The target is a phage-related protein from Aromatoleum aromaticum, and the sequence used here may be a single domain of it. The binder is an antibody Fv, a heavy and a light variable domain, written below with the prefixes H: and L:. Residues are numbered sequentially along each chain. Every structure described here is a model, and every change in binding is a computed forecast that nobody has checked at the bench.

Target sequence: MAAGRDLTNYQTTLIIGQMKTLRFVGSSLDDLQDFPADARRAAGFELFAVQRGLMPTDFKPMLAVGPGAYEIRLHVLGEWRVIYVARFEDAVYVLHAFQKKTQKTPKQDIELAARRYKQIGDRT

Starting binder sequence: VH: QVQLVQSGPEVKKPGASVKVSCKASGYIFKLYFMSWVRQAPGQGLEWLGWILAYYKATNYAQKFQGRVTMTTDTSTSTASMELRSLRSDDTAVYYCARQEMGLNKWLGPNGLNPFDPWGQGTLVTVSS VL: DIQMTQSPVSLSASVGDRVTITCRASQSVGLELNWYQQKPGRAPKLLIYYASRLHTGGPSRFSGRGSETEFSLTISSLQPEDFATYYCQQNYNMKITFGQGTKLEIK

Modelled complex:
């Protein structure tokens, strides 16, 4: 299924080229799809903005994951996180999706995202 | 249970502006797009644009760029569309219609789901 | 913009007939094509989405087919309540366009 490659008329300075495709590394799509429906919709809107070159409404840089990696922070029926990287020309890569049950992102989630980040580099 | 209820009919003179409102209920308003579509008498459907309250973003059809402004009020779950510099050929029924972001197991994370539901429509008549 | 062209523009048919309406896109839209039914004086209603999926509660006599640039809507056995105008609509690139409509009249 082809991603949208169209220009849009959004009022933003970052939309000059094509909208990037989403690609999901490992089980990240299944994990995202297991969010409660409204949290999944909010994640979808944040990823839609990222596909168009915008930043999420609430985000944190994830330097330990890799260059250009960020964490989308969702506050809909709980605390949800989506780690992604968008610096590659071909796609926005979704690395990990999970529920945050503590104040800090658990080390295991950071390490999983970092491993998946490296998988993108191995393909280039 | 999901409902979109639009404001009543308007009669305007050329050169005026009109604002049509659309009150949503039965869902989390900010998690959906709201599109506006119009239909002139005896004519087909014409998309004017959409607004997303979650991100406060708009996308207008080129024909209406510069003449249309779409806004939302999340505290009342209301979307509004204002069309300025009205002409007689702006006489039409104006619909609001909801769209969901297409992030699901079957369609993937791209694109928009179809319009569902639609408001009842608001007749705007522009005459001298 | 992606232009959507429906054929025919209008159609008269009898109850029980099999009716097919076509929709052509000026460039590929993959499977991102929807069909709406509109009765006089009423708002449009979603009928078919994603080219071939019947909206919940829709009559099974309606089916959609096609991909890329060519799509069709078929009514297998026309009923009196199917008198309406039918619109195709693409949503491939977040910019929306509709076909011009097909008016179906029941003889």
């Amino acid at each position: 299924m082809a991603a949208g490659r169209d220009l849009t008329n959004y009022q933003t300075t970052l939309i000059i080229g094509q909208m990037k495709t989403l690609r999901f590394v490992g089980s990240s799509l299944d994990d995202l799809q297991d969010f409660p429906a409204d949290a999944r919709r909010a994640a979808g809107f944040e990823l839609f903005a990222v596909q168009r070159g915008l930043m999420p409404t609430d985000f944190k840089p994830m330097l330990a994951v890799g260059p250009g990696a960020y964490e989308i922070r969702l506050h809909v029926l709980g605390e949800w996180r989506v780690i992604y990287v968008a610096r590659f020309e071909d796609a926005v890569y979704v690395l990990h999706a999970f529920q945050k049950k503590t104040q800090k992102t658990p080390k295991q989630d950071i390490e999983l995202a970092a491993r998946r980040y490296k998988q993108i580099g191995d393909r280039t | 249970q999901v409902q979109l209820v639009q404001s009543g009919p308007e009669v305007k003179k050329p050169g005026a502006s009109v604002k049509v409102s659309c009150k949503a209920s039965g869902y989390i308003f900010k998690l959906y797009f709201m599109s506006w579509v119009r239909q002139a008498p005896g004519q087909g459907l014409e998309w004017l644009g959409w607004i997303l309250a979650y991100y406060k973003a708009t996308n207008y059809a080129q024909k209406f760029q510069g003449r249309v402004t779409m806004t939302t009020d999340t505290s009342t779950s209301t979307a509004s569309m204002e069309l300025r510099s009205l002409r007689s050929d702006d006489t039409a029924v104006y619909y609001c219609a909801r769209q969901e972001m297409g992030l699901n197991k079957w369609l993937g994370p791209n694109g928009l789901n179809p319009f569902d539901p639609w408001g009842q429509g608001t007749l705007v008549t522009v005459s001298s | 913009d992606i232009q959507m062209t429906q054929s025919p523009v209008s159609l008269s048919a009898s109850v029980g007939d099999r009716v097919t309406i076509t929709c052509r896109a000026s460039q590929s839209v993959g499977l991102e094509l929807n069909w709406y039914q509109q009765k006089p004086g009423r708002a449009p209603k979603l009928l078919i989405y994603y080219a071939s999926r019947l909206h919940t509660g829709g009559p099974s006599r309606f089916s959609g087919r096609g991909s890329e640039t060519e799509f069709s809507l078929t009514i297998s056995s026309l009923q009196p309540e199917d008198f309406a105008t039918y619109y195709c609509q693409q949503n491939y690139n977040m910019k929306i366009t509709f076909g011009q409509g097909t008016k179906l009249e029941i003889k």

The starting antibody was modelled against a mostly helical face of the target. Its centre is greasy, with Phe45 and Phe48 flanked by Ala42, Gly44 and Ala49. Charged residues surround it: Asp38, Arg41 and Glu46. Leu22 and Phe24, on a neighbouring strand, extend the greasy surface to one side. The heavy chain supplied almost all the contacts, and the light chain touched Phe48 through L:Met94.

The first variant carried two mutations, H:p.Tyr32Ser in CDR-H1 and H:p.Tyr55Leu in CDR-H2. In the parent sequence, H:Tyr32 hydrogen-bonded to target Arg41 and lay against it, while H:Tyr55 packed against Ala49 and Thr57. The double variant was predicted to bind more weakly, so the parent sequence stayed as it was. The model could not settle on a pose, so there were no new contacts to read. Both mutations removed an aromatic ring, which may be part of the reason, but the pair cannot be separated.

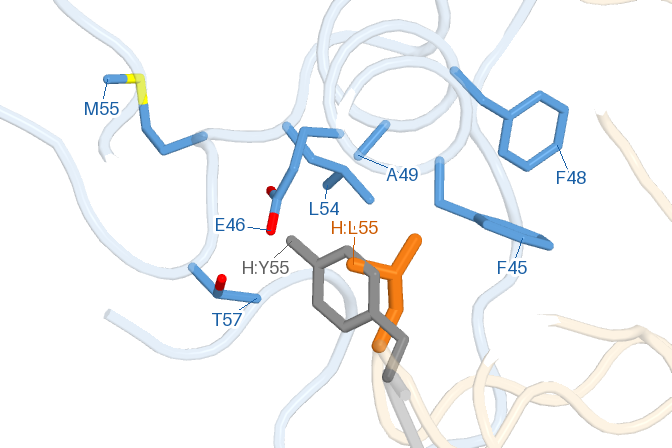
Close-up of H:p.Tyr55Leu, with the old side chain in gray, the new one in orange and target residues Phe45, Glu46, Phe48, Ala49, Leu54, Met55 and Thr57 in blue. Throughout, dashed lines are the polar contacts of just the one model drawn; the description keeps to bonds found in a majority of the models.

Next came a single mutation in CDR-H3, H:p.Asn110Gln. The asparagine hydrogen-bonded to target Gln51. Glutamine carries the same amide on a longer side chain, and this variant was predicted to bind about as tightly as the parent sequence, which was kept. The modelled pose shifted and H:Gln110 held no steady contact with the target. The contacts alone do not explain why losing that hydrogen bond cost so little.

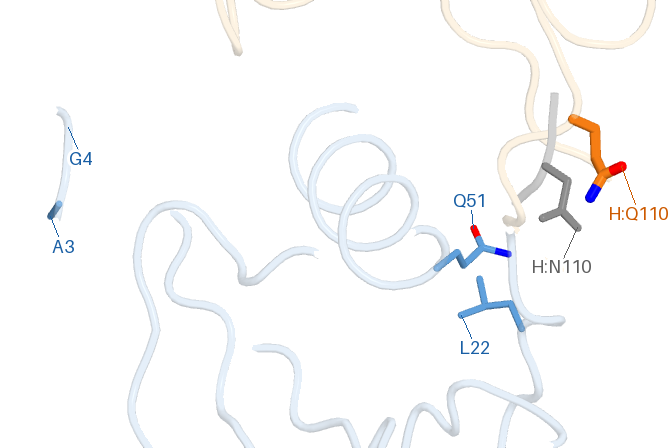
Close-up of H:p.Asn110Gln with target residues Ala3, Gly4, Leu22 and Gln51.

The third variant paired H:p.Glu100Arg in CDR-H3 with L:p.Asn93Asp in CDR-L3. H:Glu100 formed a salt bridge with target Arg41, whereas L:Asn93 had no steady contact. Together the mutations were predicted to bind much more weakly, and the parent sequence was retained. No trustworthy pose emerged. Placing an arginine where a glutamate had faced Arg41 swaps attraction for repulsion, a likely contributor, though the light-chain change was not tested apart from it.

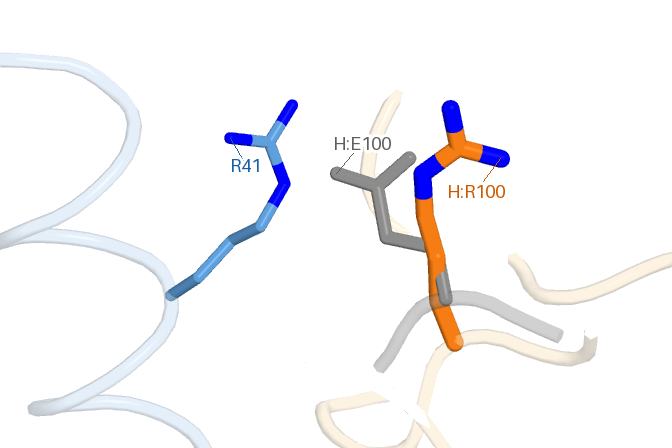
Close-up of H:p.Glu100Arg near target Arg41, with the variant laid onto the earlier design's pose.

L:Asn93 was then changed by itself, to threonine: L:p.Asn93Thr. Again, the parent residue made no steady contact. The variant was predicted to bind with essentially unchanged strength and was not carried forward. L:Thr93 also stayed clear of the target, which fits the flat result. The pose did move, bringing H:Trp106 against Gly44 and H:Leu107 against Phe24, without any predicted benefit.

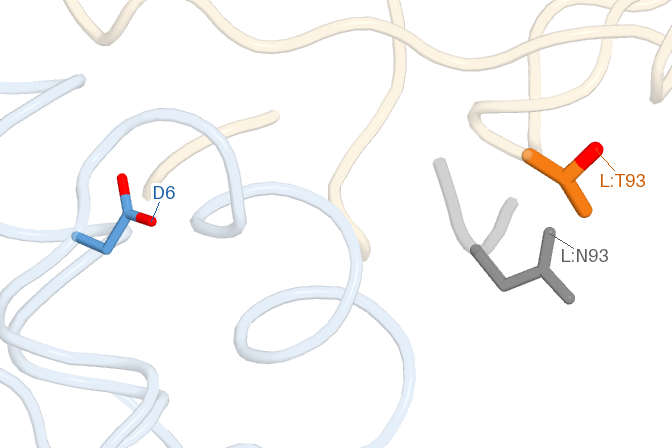
Close-up of L:p.Asn93Thr with target residue Asp6.

Another pair followed: H:p.Phe33Arg in CDR-H1 and L:p.Tyr50Met in CDR-L2. H:Phe33 packed against target Phe45 and Phe48, at the heart of the site, while L:Tyr50 made no steady contact. This variant was predicted to bind much more weakly, leaving the parent sequence in place, and the model gave no dependable pose. A charged side chain is probably a poor replacement for a ring against two phenylalanines, although the light-chain mutation may also have played a part.

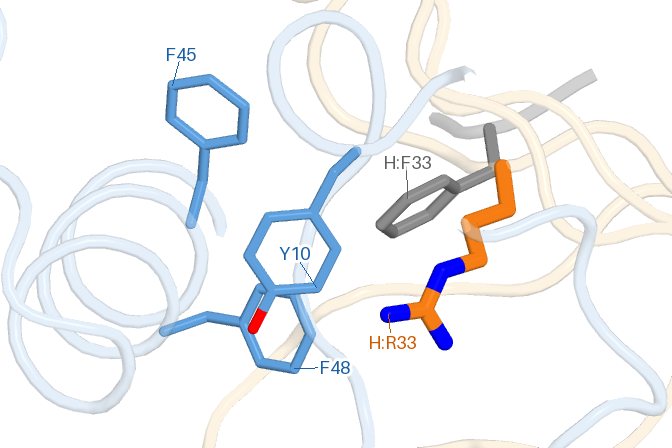
Close-up of H:p.Phe33Arg with target residues Tyr10, Phe45 and Phe48.

The same heavy-chain position was tried with a gentler mutation, H:p.Phe33Tyr, which keeps the ring and adds a hydroxyl. Predicted binding was about the same as for the parent sequence, which remained the reference. H:Tyr33 showed no steady contact with the target, so the contacts do not account for the unchanged result. Keeping an aromatic, uncharged side chain may be what matters.

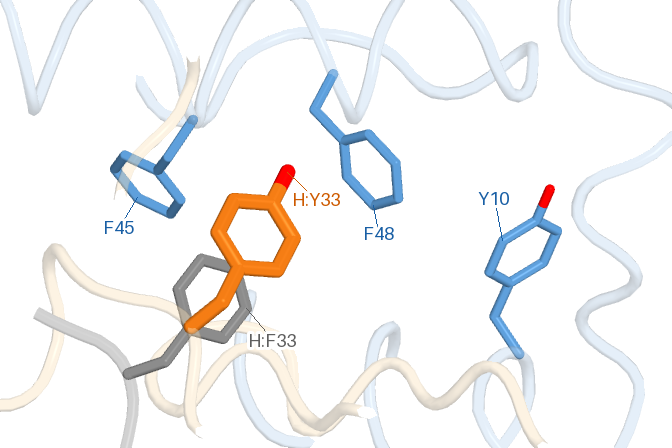
Close-up of H:p.Phe33Tyr with target residues Tyr10, Phe45 and Phe48.

The seventh variant changed two CDR-H3 residues, H:p.Met101Leu and H:p.Pro109Leu. H:Met101 packed against target Gly44, Phe45 and Phe48, and H:Pro109 against Leu22 and Phe24. The pair was predicted to bind more tightly, and both mutations entered the parent sequence. The pose shifted: H:Leu109 now packed against Ala37, Arg40 and Arg41, while H:Leu101 had no steady contact. The gain belongs to the pair, and the contacts do not show which leucine, if either, was responsible.

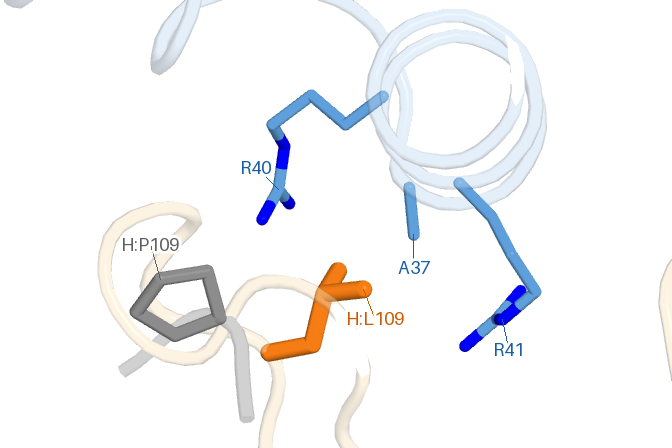
Close-up of H:p.Pro109Leu with target residues Ala37, Arg40 and Arg41, the old binder laid onto the new pose.

From this new parent sequence, H:p.Phe33Lys was combined with H:p.Tyr54Val. H:Phe33 packed against Phe45, and H:Tyr54 packed against Ala42, Phe45 and Glu46 while hydrogen-bonding to Glu46. The variant was predicted to bind much more weakly and was dropped, again without a reliable pose. Valine cannot make tyrosine's side-chain hydrogen bond, and lysine puts a charge beside a greasy residue. Either could have hurt, and the pair does not tell them apart.

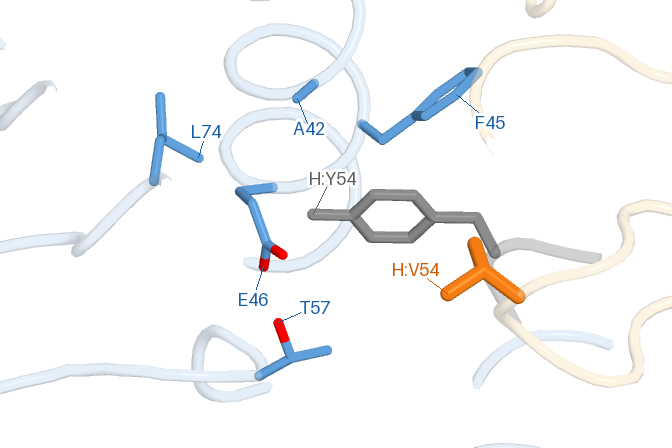
Close-up of H:p.Tyr54Val with target residues Ala42, Phe45, Glu46, Thr57 and Leu74, the variant laid onto the earlier design's pose.

Position 110 then received a quite different side chain, in H:p.Asn110Phe. After the earlier shift in pose, H:Asn110 no longer had a steady contact. The phenylalanine variant was predicted to bind much more tightly, and it became the parent sequence. H:Phe110 packed against target Leu22, Gly44, Leu47 and Phe48, and its backbone hydrogen-bonded to Gln51. The pose moved too: H:Ala57 reached Gln11, the backbone of H:Thr58 hydrogen-bonded to Gln11, and H:Asn59 packed against Ile15. A large greasy ring probably suits this greasy patch far better than an amide does.

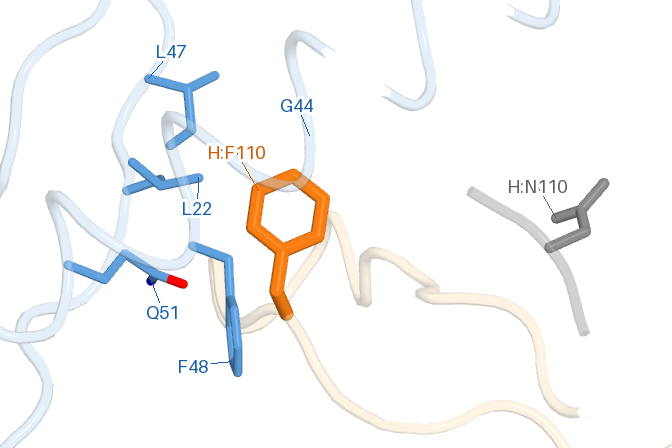
Close-up of H:p.Asn110Phe with target residues Leu22, Gly44, Leu47, Phe48 and Gln51, the old binder laid onto the new pose.

Two mutations were then made together, H:p.Ile28Thr in CDR-H1 and H:p.Leu52Phe in CDR-H2. H:Ile28 packed against target Asp38, and H:Leu52 against Phe45. This variant was predicted to bind much more weakly and was set aside. Both new residues kept their old partners, but the pose shifted around them. H:Tyr54 lost its packing on Ala42 and Phe45 and its hydrogen bond to Glu46, while H:Tyr55 gained packing and a hydrogen bond at Glu46. The bulkier phenylalanine may have disturbed its neighbours, but this variant alone could not show that.

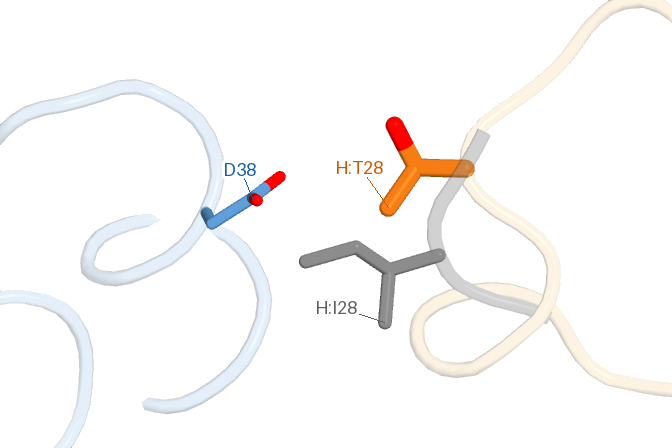
Close-up of H:p.Ile28Thr with target residue Asp38.

A single CDR-H3 mutation, H:p.Leu103Met, came next. H:Leu103 packed against target Phe24. Its methionine replacement was predicted to bind more weakly, and the parent sequence was unchanged. H:Met103 made only faint contact with Phe24 and Leu29, and the backbone hydrogen bond from H:Leu107 to Thr21 disappeared. H:Tyr55 picked up packing on Ala49, evidently not enough to compensate. Methionine's more flexible side chain may hold this spot less firmly.

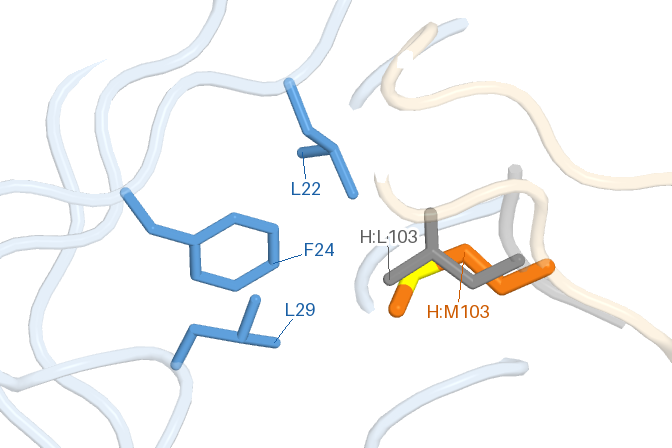
Close-up of H:p.Leu103Met with target residues Leu22, Phe24 and Leu29.

H:p.Ile28Thr was then tested without its former companion. The parent isoleucine still only packed against Asp38. Alone, the mutation was predicted to bind more tightly, and it was carried forward. H:Thr28 kept the packing and added a hydrogen bond to Asp38, a plausible benefit of a polar side chain beside an acid. The earlier drop therefore points to H:p.Leu52Phe, or to the combination.

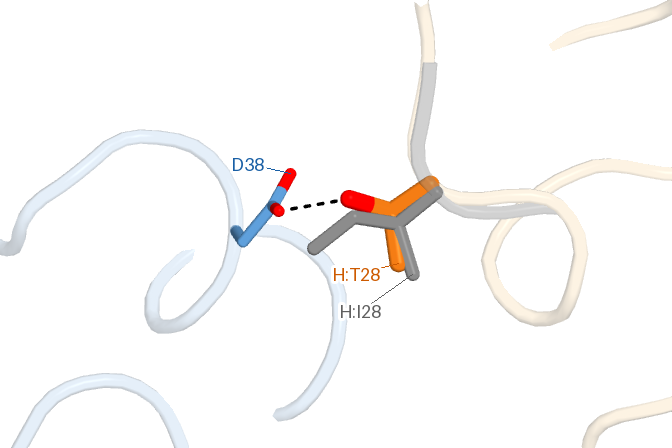
Close-up of H:p.Ile28Thr, tested alone, with target residue Asp38.

In CDR-H2, H:p.Ala57Glu replaced a small residue that packed against target Gln11. The variant was predicted to bind about equally well, so alanine stayed. H:Glu57 formed a salt bridge with Arg52 and a hydrogen bond to Thr12, and H:Tyr55 gained a hydrogen bond to Glu46. Against that, H:Tyr55 lost its packing on Tyr10 and Leu14, and H:Asn59 lost Ile15. The new polar contacts may simply have offset the lost packing.

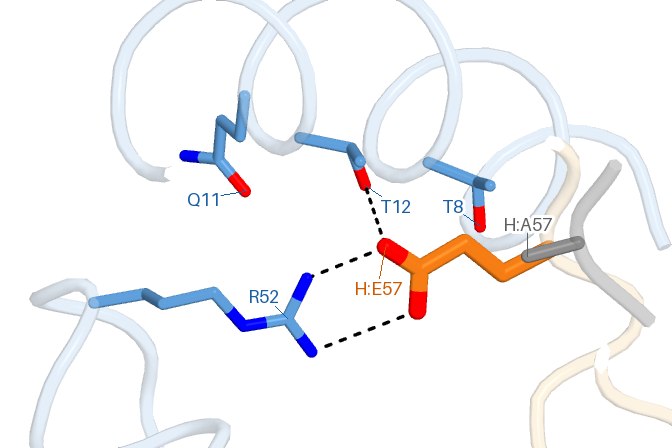
Close-up of H:p.Ala57Glu with target residues Thr8, Gln11, Thr12 and Arg52.

The last variant was H:p.Leu109Trp. In the current pose, H:Leu109 packed against target Met19 and Thr21. Tryptophan was predicted to bind more weakly, and the parent sequence stood. H:Trp109 packed against Leu22, Phe24 and Leu29, and contacts appeared from H:Tyr55 to Glu46, H:Glu100 to Arg41 and H:Leu103 to Leu29. However, H:Leu101 lost Phe48, H:Leu103 lost Phe24 and H:Lys105 lost Leu29. The bulk of tryptophan may have displaced these neighbours.

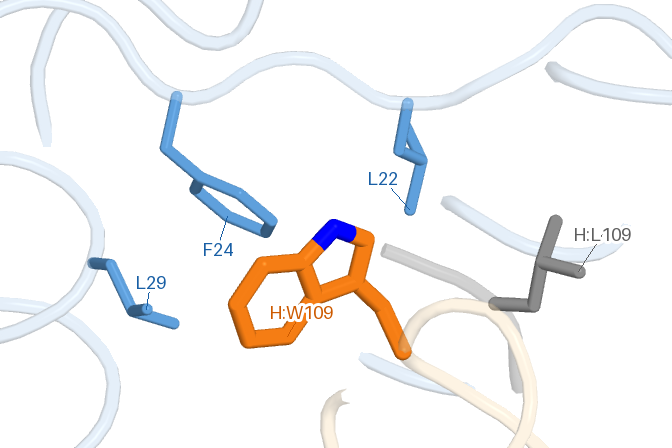
Close-up of H:p.Leu109Trp with target residues Leu22, Phe24 and Leu29, the old binder laid onto the new pose.

The best design overall was therefore the parent sequence carrying H:p.Ile28Thr, H:p.Met101Leu, H:p.Pro109Leu and H:p.Asn110Phe. It was predicted to bind much more tightly than the starting antibody, with a confidently modelled interface.

Final binder sequence: VH: QVQLVQSGPEVKKPGASVKVSCKASGYTFKLYFMSWVRQAPGQGLEWLGWILAYYKATNYAQKFQGRVTMTTDTSTSTASMELRSLRSDDTAVYYCARQELGLNKWLGLFGLNPFDPWGQGTLVTVSS VL: DIQMTQSPVSLSASVGDRVTITCRASQSVGLELNWYQQKPGRAPKLLIYYASRLHTGGPSRFSGRGSETEFSLTISSLQPEDFATYYCQQNYNMKITFGQGTKLEIK

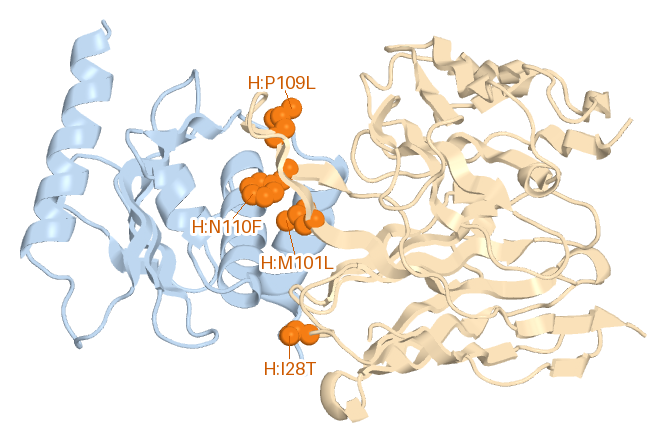
The whole final complex, with the target in pale blue, the binder in pale orange and the side chains that differ from the start shown as orange spheres.

Taken together, the predictions favor a heavy chain that fills the greasy surface around Phe45 and Phe48 and answers the charges at its edge. The clearest single gain came from phenylalanine at H:110, where glutamine, tried in an earlier pose, had made no difference. H:33 appears to want an uncharged aromatic: tyrosine was tolerated, while arginine and lysine each appeared in much weaker pairs. Leucine is favored over methionine at H:103 and over tryptophan at H:109. It also looks safer than phenylalanine at H:52, though that rests on a pair. The leucines at H:101 and H:109 helped together, with their separate shares unknown.

At the rim, threonine at H:28 suits Asp38, and a glutamate at H:100 suits Arg41, where arginine is best avoided on charge grounds despite having been tested only in a pair. The tyrosines at H:32, H:54 and H:55 are worth keeping for their modelled contacts, although each was changed only alongside another residue. H:57 accepted either alanine or glutamate, and threonine at L:93 was neutral in the starting antibody. The main things to avoid are charge against the phenylalanines and extra bulk that pushes neighbouring side chains off the target.